# Fitting a minibinder to a HEPN domain

Our target is a HEPN domain-containing protein from Chloroflexota: MTDPETQTEKHTRLARQLLDDAKHEIAAGDLVQGSEKLWGATSQALMAYCASRGIPHSKYANRRHAAFQLAEQMGNPFIRATFGVAESCHSNFYNDWMEQEHLDGYLPDIEALVNIVLDARAEQ

We start from this 65-residue minibinder: SPEEQVEALARIYGPDPVEALEGMFDPDMPFGPNGPPTPEQREAALARHPEYRPLLEELDRRRAA

The predicted pose of the binder on its target:
């Protein structure tokens, strides 16, 4: 018998699953699904981070604050800039404006952001 | 079918696949200079991606409760 999944474990798993799906979808040319899942992976990673610290994570404002706070704490402006790219990926679900070369460039940056955030959730 | 698509999502994302959509479609999220999607844009997006419709509707119900 295994213990129930914690909120931190759930959001970590979902972040990694969404990122993996985004990679396959972008490679296959399913850009709308891929871009939305880049945003989803970023959001889930921040929820895992917040859950690990027992702070609220159910609203967009909670996750944005966490991303900006991490950027300040680590002295790493890449975090803020790349969070903005992930936000932009959400608009693509409705407006379908991103091309392959947009997402080919965004994917490695957003993967790095997700990894930074997930690493931070494990350190405390 | 939408039902088969939802089952496939559950196999990947767990028994409550609505949880994978948490943080994707938050009502407090600002939109850029284009503004929030119109009802027509939202419906067109959901028609293109029908597996999202039942999950997003359930997410909206959870938020309203």
């Amino acid at each position: 018998m295994t213990d129930p999944e914690t909120q931190t474990e759930k959001h970590t798993r979902l972040a990694r699953q969404l990122l993996d799906d985004a990679k396959h979808e972008i490679a296959a040319g399913d850009l709308v699904q891929g871009s939305e899942k880049l945003w989803g992976a970023t959001s889930q990673a921040l929820m895992a981070y917040c859950a690990s610290r027992g702070i609220p994570h159910s609203k967009y404002a909670n996750r944005r604050h966490a991303a900006f706070q991490l950027a300040e704490q680590m002295g790493n402006p890449f975090i803020r800039a790349t969070f903005g790219v992930a936000e932009s990926c959400h608009s693509n679900f409705y407006n379908d404006w991103m091309e392959q070369e947009h997402l080919d460039g965004y994917l490695p940056d957003i993967e790095a952001l997700v990894n930074i955030v997930l690493d931070a959730r494990a350190e405390q | 079918s939408p039902e088969e698509q939802v089952e496939a999502l559950a196999r990947i994302y767990g028994p409550d696949p609505v949880e994978a959509l948490e943080g994707m479609f938050d009502p407090d999220m600002p939109f850029g200079p284009n503004g929030p999607p119109t009802p027509e844009q939202r419906e067109a997006a959901l028609a293109r991606h029908p597996e999202y419709r039942p999950l997003l509707e359930e997410l909206d119900r959870r938020r309203a409760a």

The site is mostly helical. The target offers aromatic side chains at Trp39, Tyr60, His90, Phe93 and Tyr94, among charged and polar ones such as Lys10, Glu36, Lys37, Gln44 and Arg63. Every structure and binding effect we discuss is computed, and none is measured. Each round mutates the best design so far, the current lead.

## 1. F25K

We begin in the binder's second helix, where Phe25 rests against the target's Glu36, His90, Phe93 and Tyr94. The predicted affinity of F25K is a steep decline from the starting design, which remains the current lead. No reliable bound structure emerges. Lysine might pair with Glu36, but it is probably a poor substitute for a ring among aromatic neighbours.

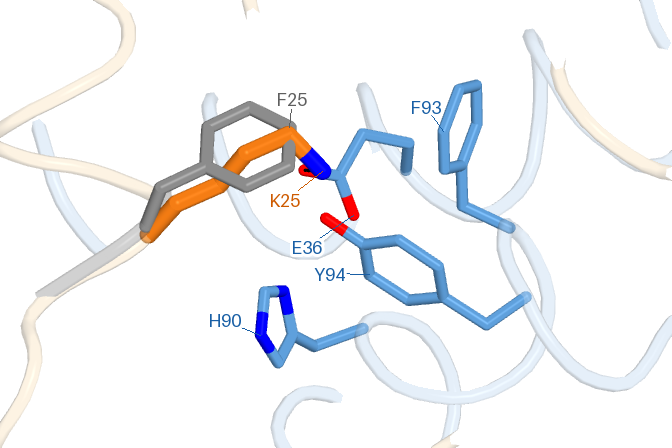
F25K beside target Glu36, His90, Phe93 and Tyr94, with the old side chain gray, the new one orange and target residues blue. Dashes in these pictures mark polar contacts in a single prediction; some don't hold up in repeat predictions, and the text doesn't count them.

## 2. M24L

Next door, binder Met24 lies against target Leu18, Glu36, Lys37 and Gly40, and its backbone hydrogen-bonds to Trp39 and His90. In this binder, M24L is predicted to reduce binding sharply, and we drop it. The complex cannot be placed with confidence. Both residues are hydrophobic, so shape is the likelier issue: leucine forks where methionine stays slender.

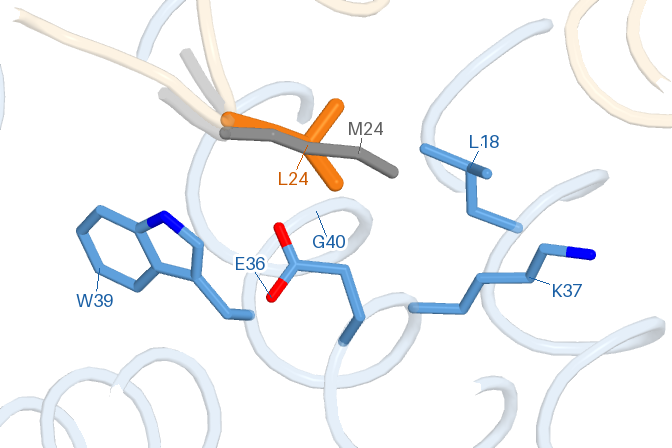
M24L with target Leu18, Glu36, Lys37, Trp39 and Gly40.

## 3. D26Y+F31Y+R42Q+Y52F

Binder Asp26 touches target Tyr60 and forms a salt bridge with Arg63, while Tyr52 meets Phe93 and hydrogen-bonds to Gln33. The binder's Phe31 has no steady partner, and its Arg42 only grazes target Tyr94. The predicted call is much weaker binding, so the current lead stays. Charge and a hydroxyl go at once, and without a trustworthy structure we cannot single out a cause.

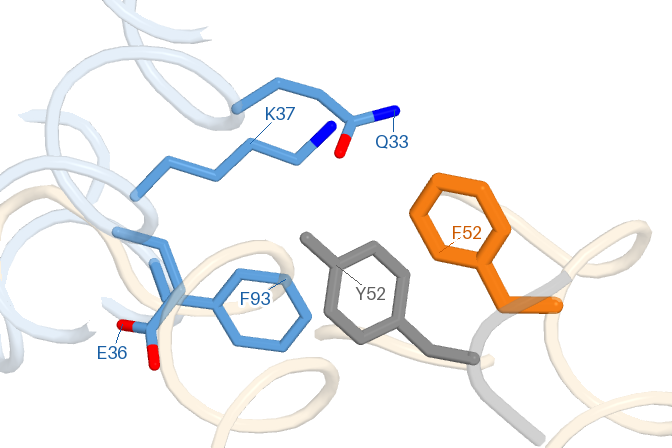
Y52F, with the variant laid onto the earlier pose, near target Gln33, Glu36, Lys37 and Phe93.

## 4. F31L+Q41L+A45R+H49I

Binder Phe31 makes no lasting contact, and Gln41 brushes target Tyr94. Binder Ala45 sits on Phe93 and Tyr94, and His49 on Val32 and Phe93. Versus the current lead, this set is predicted to bind about equally well, and it is not kept.

The new Leu31 and Leu41 both reach target Tyr94, Arg45 bonds to its backbone, and Ile49 meets Gln33 and Phe93. Meanwhile, binder Met24 loses its backbone hydrogen bonds, so gains and losses may cancel.

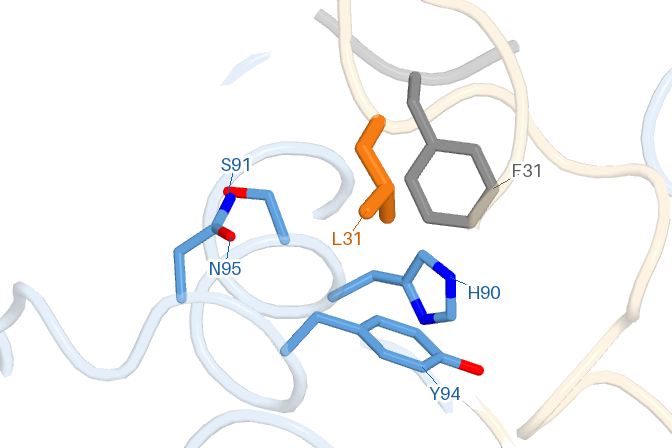
F31L with target His90, Ser91, Tyr94 and Asn95.

## 5. E22L

Binder Glu22 pairs with target Lys10, leans on Met47 and bonds to Gln44 through its backbone. The predicted binding of E22L is far weaker than that of the current lead, so glutamate stays. No dependable arrangement appears. Leucine may be too greasy for this partly polar spot, though we have no contacts to confirm that.

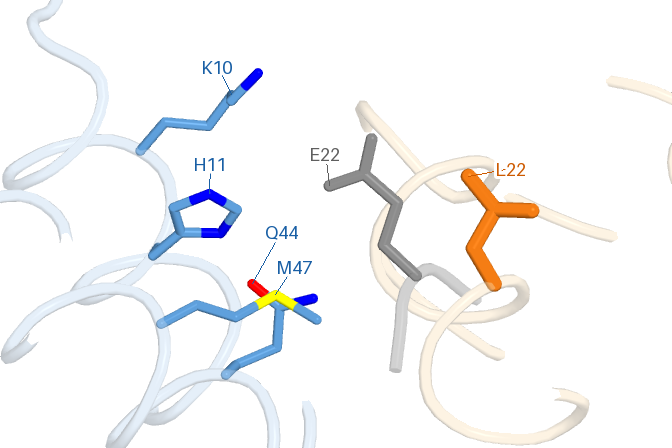
E22L with target Lys10, His11, Gln44 and Met47.

## 6. M24Q

We return to binder Met24, lying along target Leu18, Glu36, Lys37 and Gly40. With M24Q, the binder is expected to hold the target about as firmly, and the current lead is unchanged.

Gln24 keeps the backbone bonds to target Trp39 and His90, rests on Trp39 and Gly40, and hydrogen-bonds to Glu36. Contacts around binder Ile12 and Tyr13 also shift. Glutamine is slender near the backbone, like methionine, which suggests that shape matters more here than hydrophobicity.

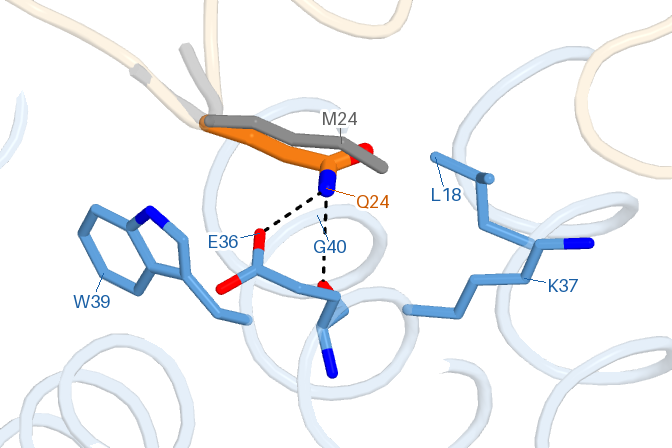
M24Q with target Leu18, Glu36, Lys37, Trp39 and Gly40.

## 7. M29P

From a binder loop, Met29 stretches across target Trp39, Tyr60, Glu87 and His90. For M29P, predicted affinity declines from the current lead, and we leave it behind.

Pro29 retains only His90. Binder Asp28 loses its bond to the target's Tyr60 backbone, and Glu22 its salt bridge, despite a few gains elsewhere. Proline is probably too short for this span, and may also bend the loop.

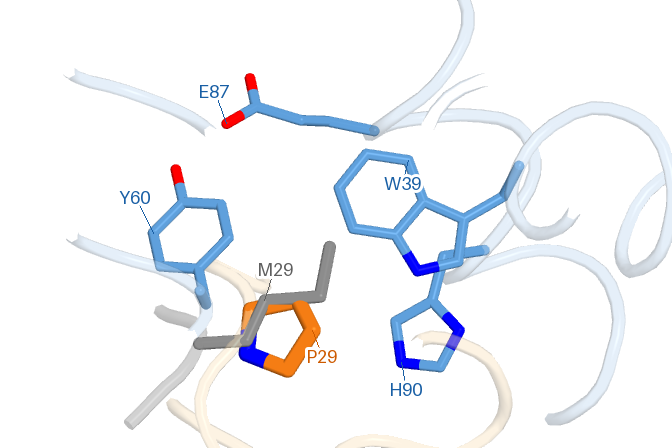
M29P with target Trp39, Tyr60, Glu87 and His90.

## 8. A20H+M24A+F25N+E51S

Binder Ala20 skims target Leu14, Leu18 and Gln44, and Glu51 hydrogen-bonds to Gln33. Binder Met24 and Phe25 flank target Glu36 and His90. Together, these mutations are predicted to reduce binding greatly, and the set is discarded. There is no convincing complex to inspect. Given round 1, losing the Phe25 ring is a reasonable suspect, but it is not isolated here.

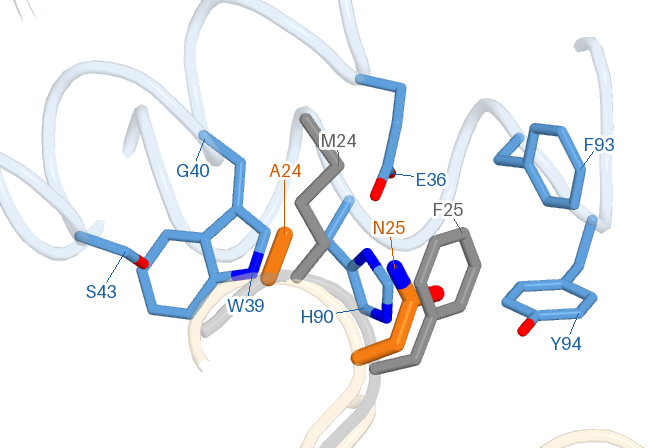
M24A+F25N with target Glu36, Trp39, Gly40, Ser43, His90, Phe93 and Tyr94.

## 9. P37L

Now consider binder Pro37, a loop residue resting on target Tyr94. The predicted call on P37L is reduced binding, so proline stays. Leu37 still touches Tyr94, but the distant salt bridge from binder Glu22 to target Lys10 disappears. Local contacts do not explain the result; perhaps proline helps hold the loop in shape.

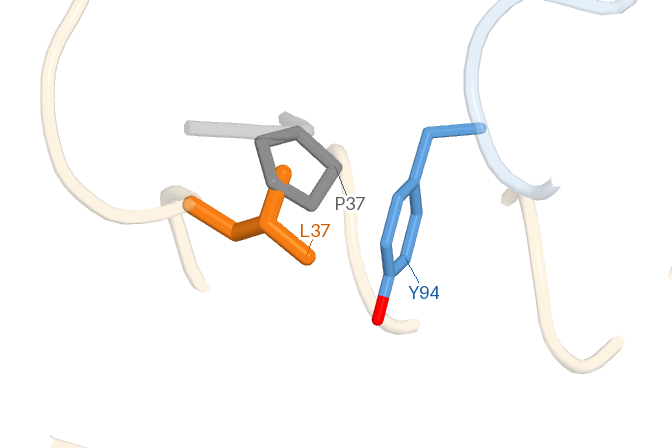
P37L with target Tyr94.

## 10. D28E+N34S+A45S+Y52R

Binder Asp28 touches target Lys59 and bonds to the backbone of Tyr60 and Ala61. Binder Ala45 and Tyr52 share target Phe93, also reaching Tyr94 and Gln33 respectively, while Asn34 has no regular partner. Versus the current lead, this combination is predicted to bind far worse, and we pass over it. It yields no credible structure. Extra length at 28 or extra polarity beside Phe93 could each contribute.

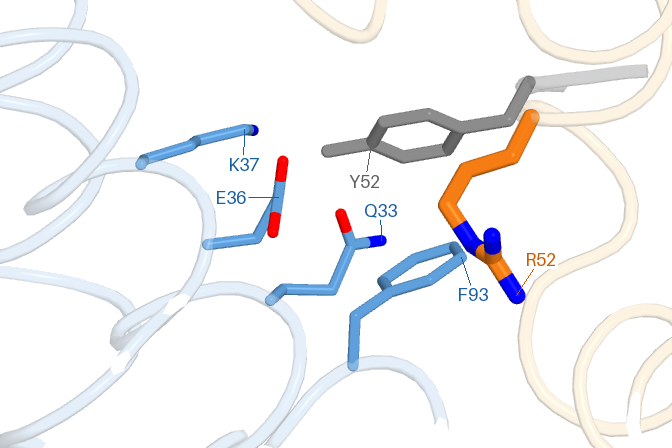
Y52R, with the variant laid onto the earlier pose, near target Gln33, Glu36, Lys37 and Phe93.

## 11. Y13E+G23P+M24A+D26A

Binder Tyr13 covers target Leu14, Gln17 and Leu18 and hydrogen-bonds to Arg13 and Asp21. The binder's Gly23 backbone bonds to Trp39 and Ser43, its Met24 lies over Gly40, and its Asp26 pairs with Arg63. Here the predicted binding is far stronger than that of the current lead, and we carry the whole set forward.

Pro23 meets target Met47 and bonds to Arg63 through its backbone. Ala24 preserves the backbone bonds to Trp39 and His90, while Glu13 and Ala26 largely let go. Elsewhere, binder Ala20 bonds to target Gln44, and Arg48 and His49 engage Asp96. Binder Glu22 loses its salt bridge, so that pair is evidently dispensable in this setting. A stiffer, trimmer second helix may seat better, but no single mutation can take the credit.

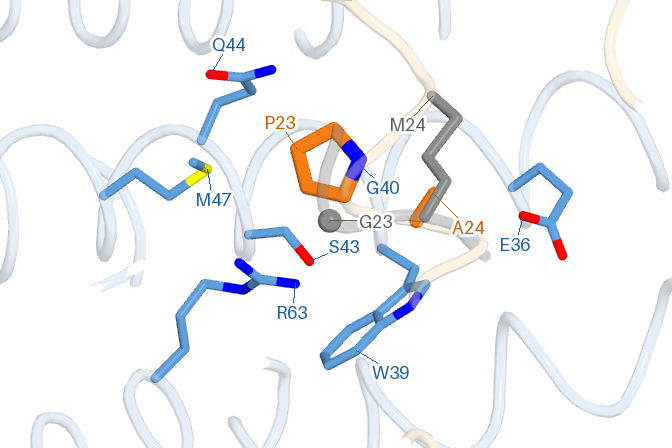
G23P+M24A with target Glu36, Trp39, Gly40, Ser43, Gln44, Met47 and Arg63.

## 12. A24L

Binder Ala24 now engages target Trp39 and His90 through its backbone alone. With A24L, the binder is expected to hold the target much less firmly, so alanine stays. Again no reliable complex forms. Methionine, glutamine and alanine have each been accommodated here, so leucine's early fork probably crowds the backbone away from its partners.

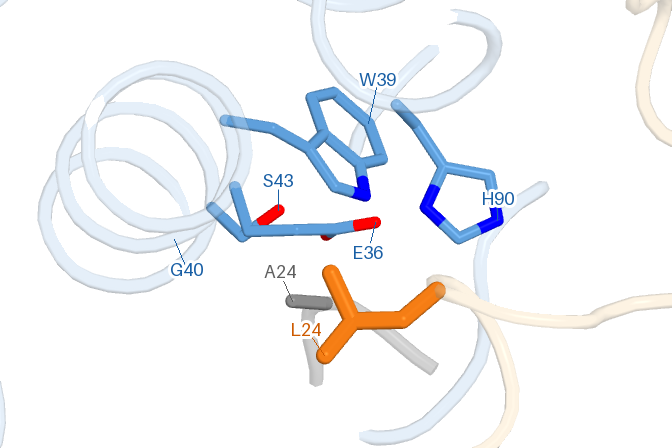
A24L with target Glu36, Trp39, Gly40, Ser43 and His90.

## 13. Y52H

In the binder's fourth helix, Tyr52 now lies against target Gln33, Glu36 and Phe93. For Y52H, predicted affinity falls far below the current lead, which we retain.

His52 touches target Val32 and Phe93, but binder Ala45 and His49 both lose Phe93, and Glu19 loses its bond to Gln44. Tyrosine's larger ring may brace the whole cluster around Phe93.

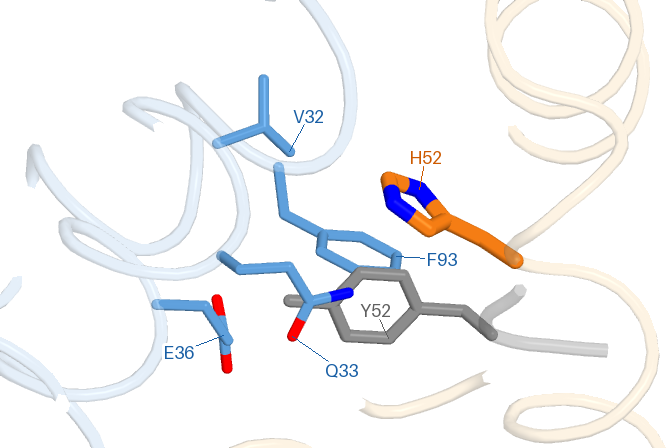
Y52H with target Val32, Gln33, Glu36 and Phe93.

## 14. A10M+E19H+P23R+D28S

Binder Ala10 lightly touches target Asp21 and Lys37, and Glu19 pairs with Lys10 and bonds to Gln44. Binder Pro23 meets Met47 and Arg63, and Asp28 holds the target's Lys59 to Ala61 stretch. These mutations are predicted to reduce binding severely, and the set is dropped. No structure is dependable enough to read. Removing acids and adding arginine near basic target residues is a plausible cause, though we cannot separate the effects.

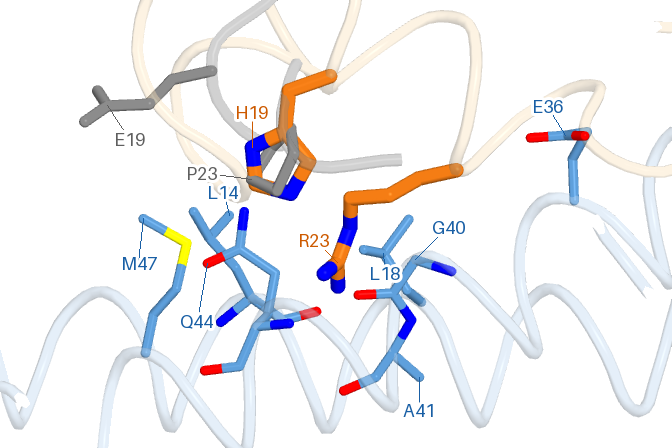
E19H+P23R, with the variant laid onto the earlier pose, near target Leu14, Leu18, Glu36, Gly40, Ala41, Gln44 and Met47.

## 15. F31V

In the current lead, binder Phe31 rests on target Ser91, Tyr94 and Asn95. The predicted call on F31V is enhanced binding, and it becomes the current lead.

Val31 keeps only Tyr94, while binder Arg48 settles against target Asp96. Notice that this residue now touches less. The contacts do not fully explain the gain, but a compact side chain may let the loop sit more comfortably.

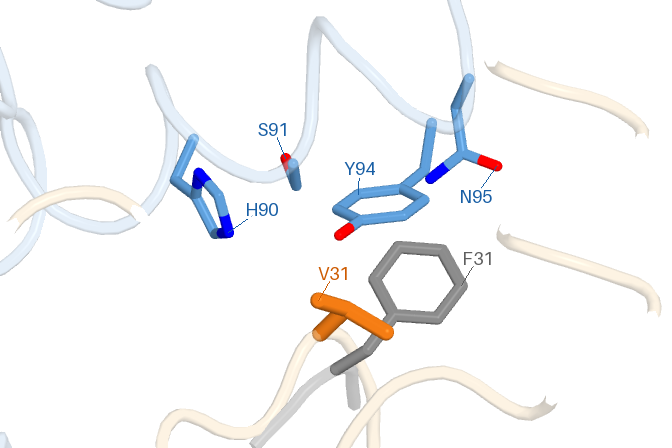
F31V with target His90, Ser91, Tyr94 and Asn95.

## 16. F25M

Binder Phe25 currently contacts target Glu36, His90 and Phe93. Versus the current lead, F25M is predicted to bind worse, so phenylalanine stays. Met25 reaches only Glu36 and leaves both target rings. Alongside the lysine and asparagine variants, this suggests that hydrophobicity helps, but a flat aromatic face fits better.

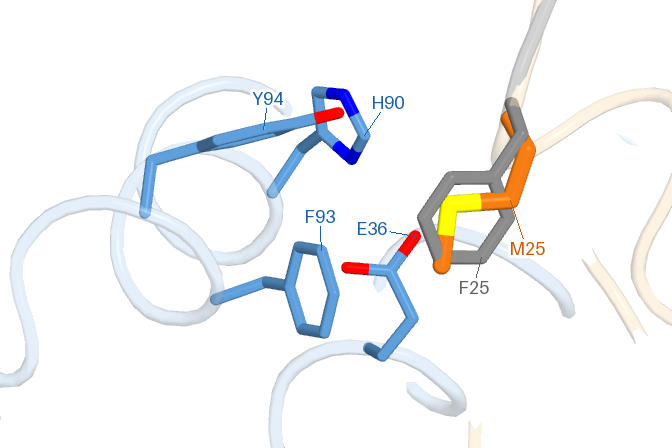
F25M with target Glu36, His90, Phe93 and Tyr94.

## 17. E51D

Binder Glu51 now makes only glancing contact with target Gln33. The predicted binding of E51D is roughly on par with that of the current lead, and we keep glutamate. Asp51 does hydrogen-bond to Gln33, but such a bond at the rim probably gains little over bonding to water.

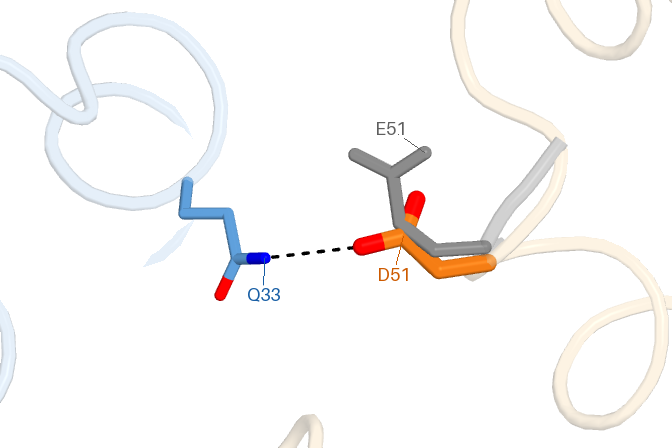
E51D with target Gln33.

## 18. A10M

In the binder's first helix, Ala10 now bonds through its backbone to target Lys37. With A10M, the binder is expected to hold the target more firmly, and we adopt it as the current lead.

Met10 keeps that bond. Its neighbours make the gains: the backbones of binder Leu9 and Arg11 bond to target Gln33 and Lys37 respectively, and Ile12 rests on Lys37, although Arg48 eases off Asp96. Methionine may act indirectly, by positioning the helix end. Round 14 included this same mutation, a reminder that a group's result can mask a useful member.

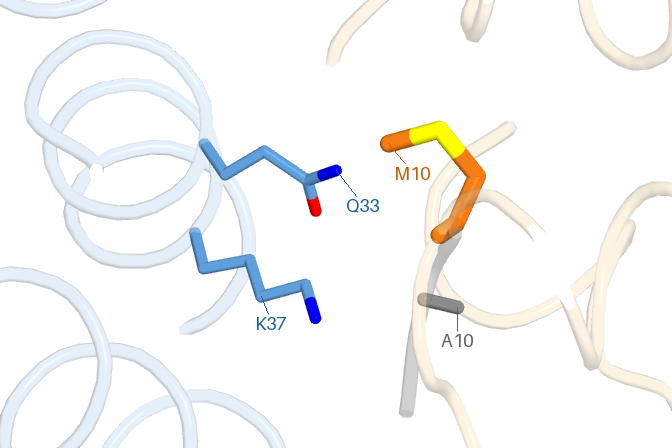
A10M with target Gln33 and Lys37.

## 19. H49W

Binder His49 touches target Val32, Phe93 and Asp96, and hydrogen-bonds to Asp96. For H49W, predicted affinity shows no real departure from the current lead, so histidine stays. Trp49 keeps the same neighbours but bonds to the Phe93 backbone instead, apparently an even trade.

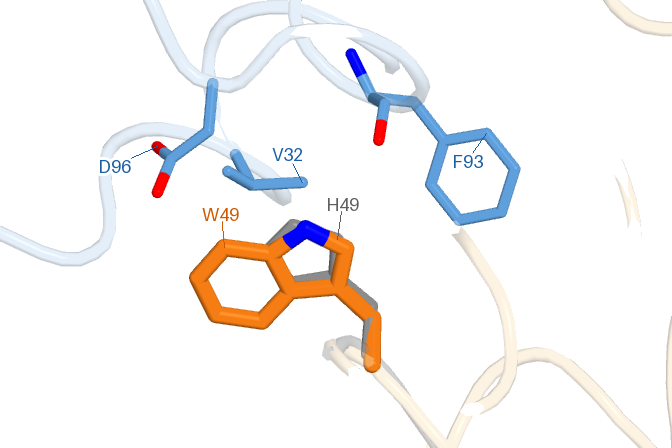
H49W with target Val32, Phe93 and Asp96.

## What this target wants

The best design carries A10M+Y13E+G23P+M24A+D26A+F31V and is predicted to bind far better than the start, with a confidently modelled interface: SPEEQVEALMRIEGPDPVEALEPAFAPDMPVGPNGPPTPEQREAALARHPEYRPLLEELDRRRAA

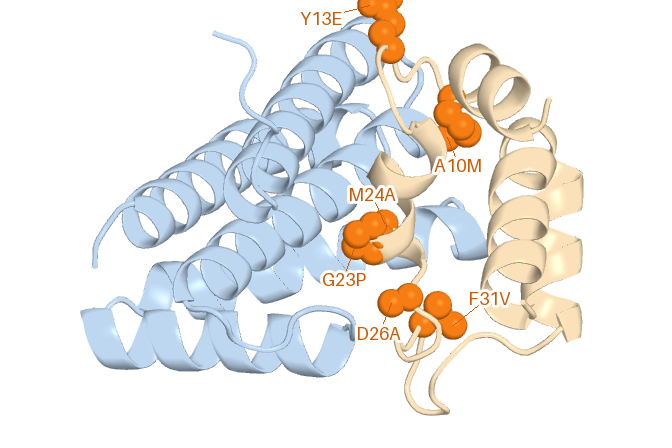
The final complex, with the target pale blue, the binder pale orange and side chains that differ from the start as orange spheres.

At the centre, the predictions favor a binder backbone that reaches target Trp39 and His90 from position 24, with alanine there and Pro23 against Met47, both adopted within one set. They favor aromatic rings at binder positions 25 and 52 around target Phe93, and the long Met29 across Trp39, Tyr60 and His90. Beside target Tyr94, they prefer the binder's compact Val31 and its Pro37.

Around the edge, the favored design keeps Glu22, places Glu19 by target Lys10 and Asp28 by Lys59, and sets Arg48 against Asp96. Binder Met10 appears to help nearby backbone engage target Gln33 and Lys37, while positions 49 and 51 allow some latitude.

The predictions argue against leucine at binder positions 22, 24 or 37, proline at 29, histidine at 52, and giving up the ring at 25. Above all, they favor side chains that fit and leave the backbone well seated over those that simply add contacts.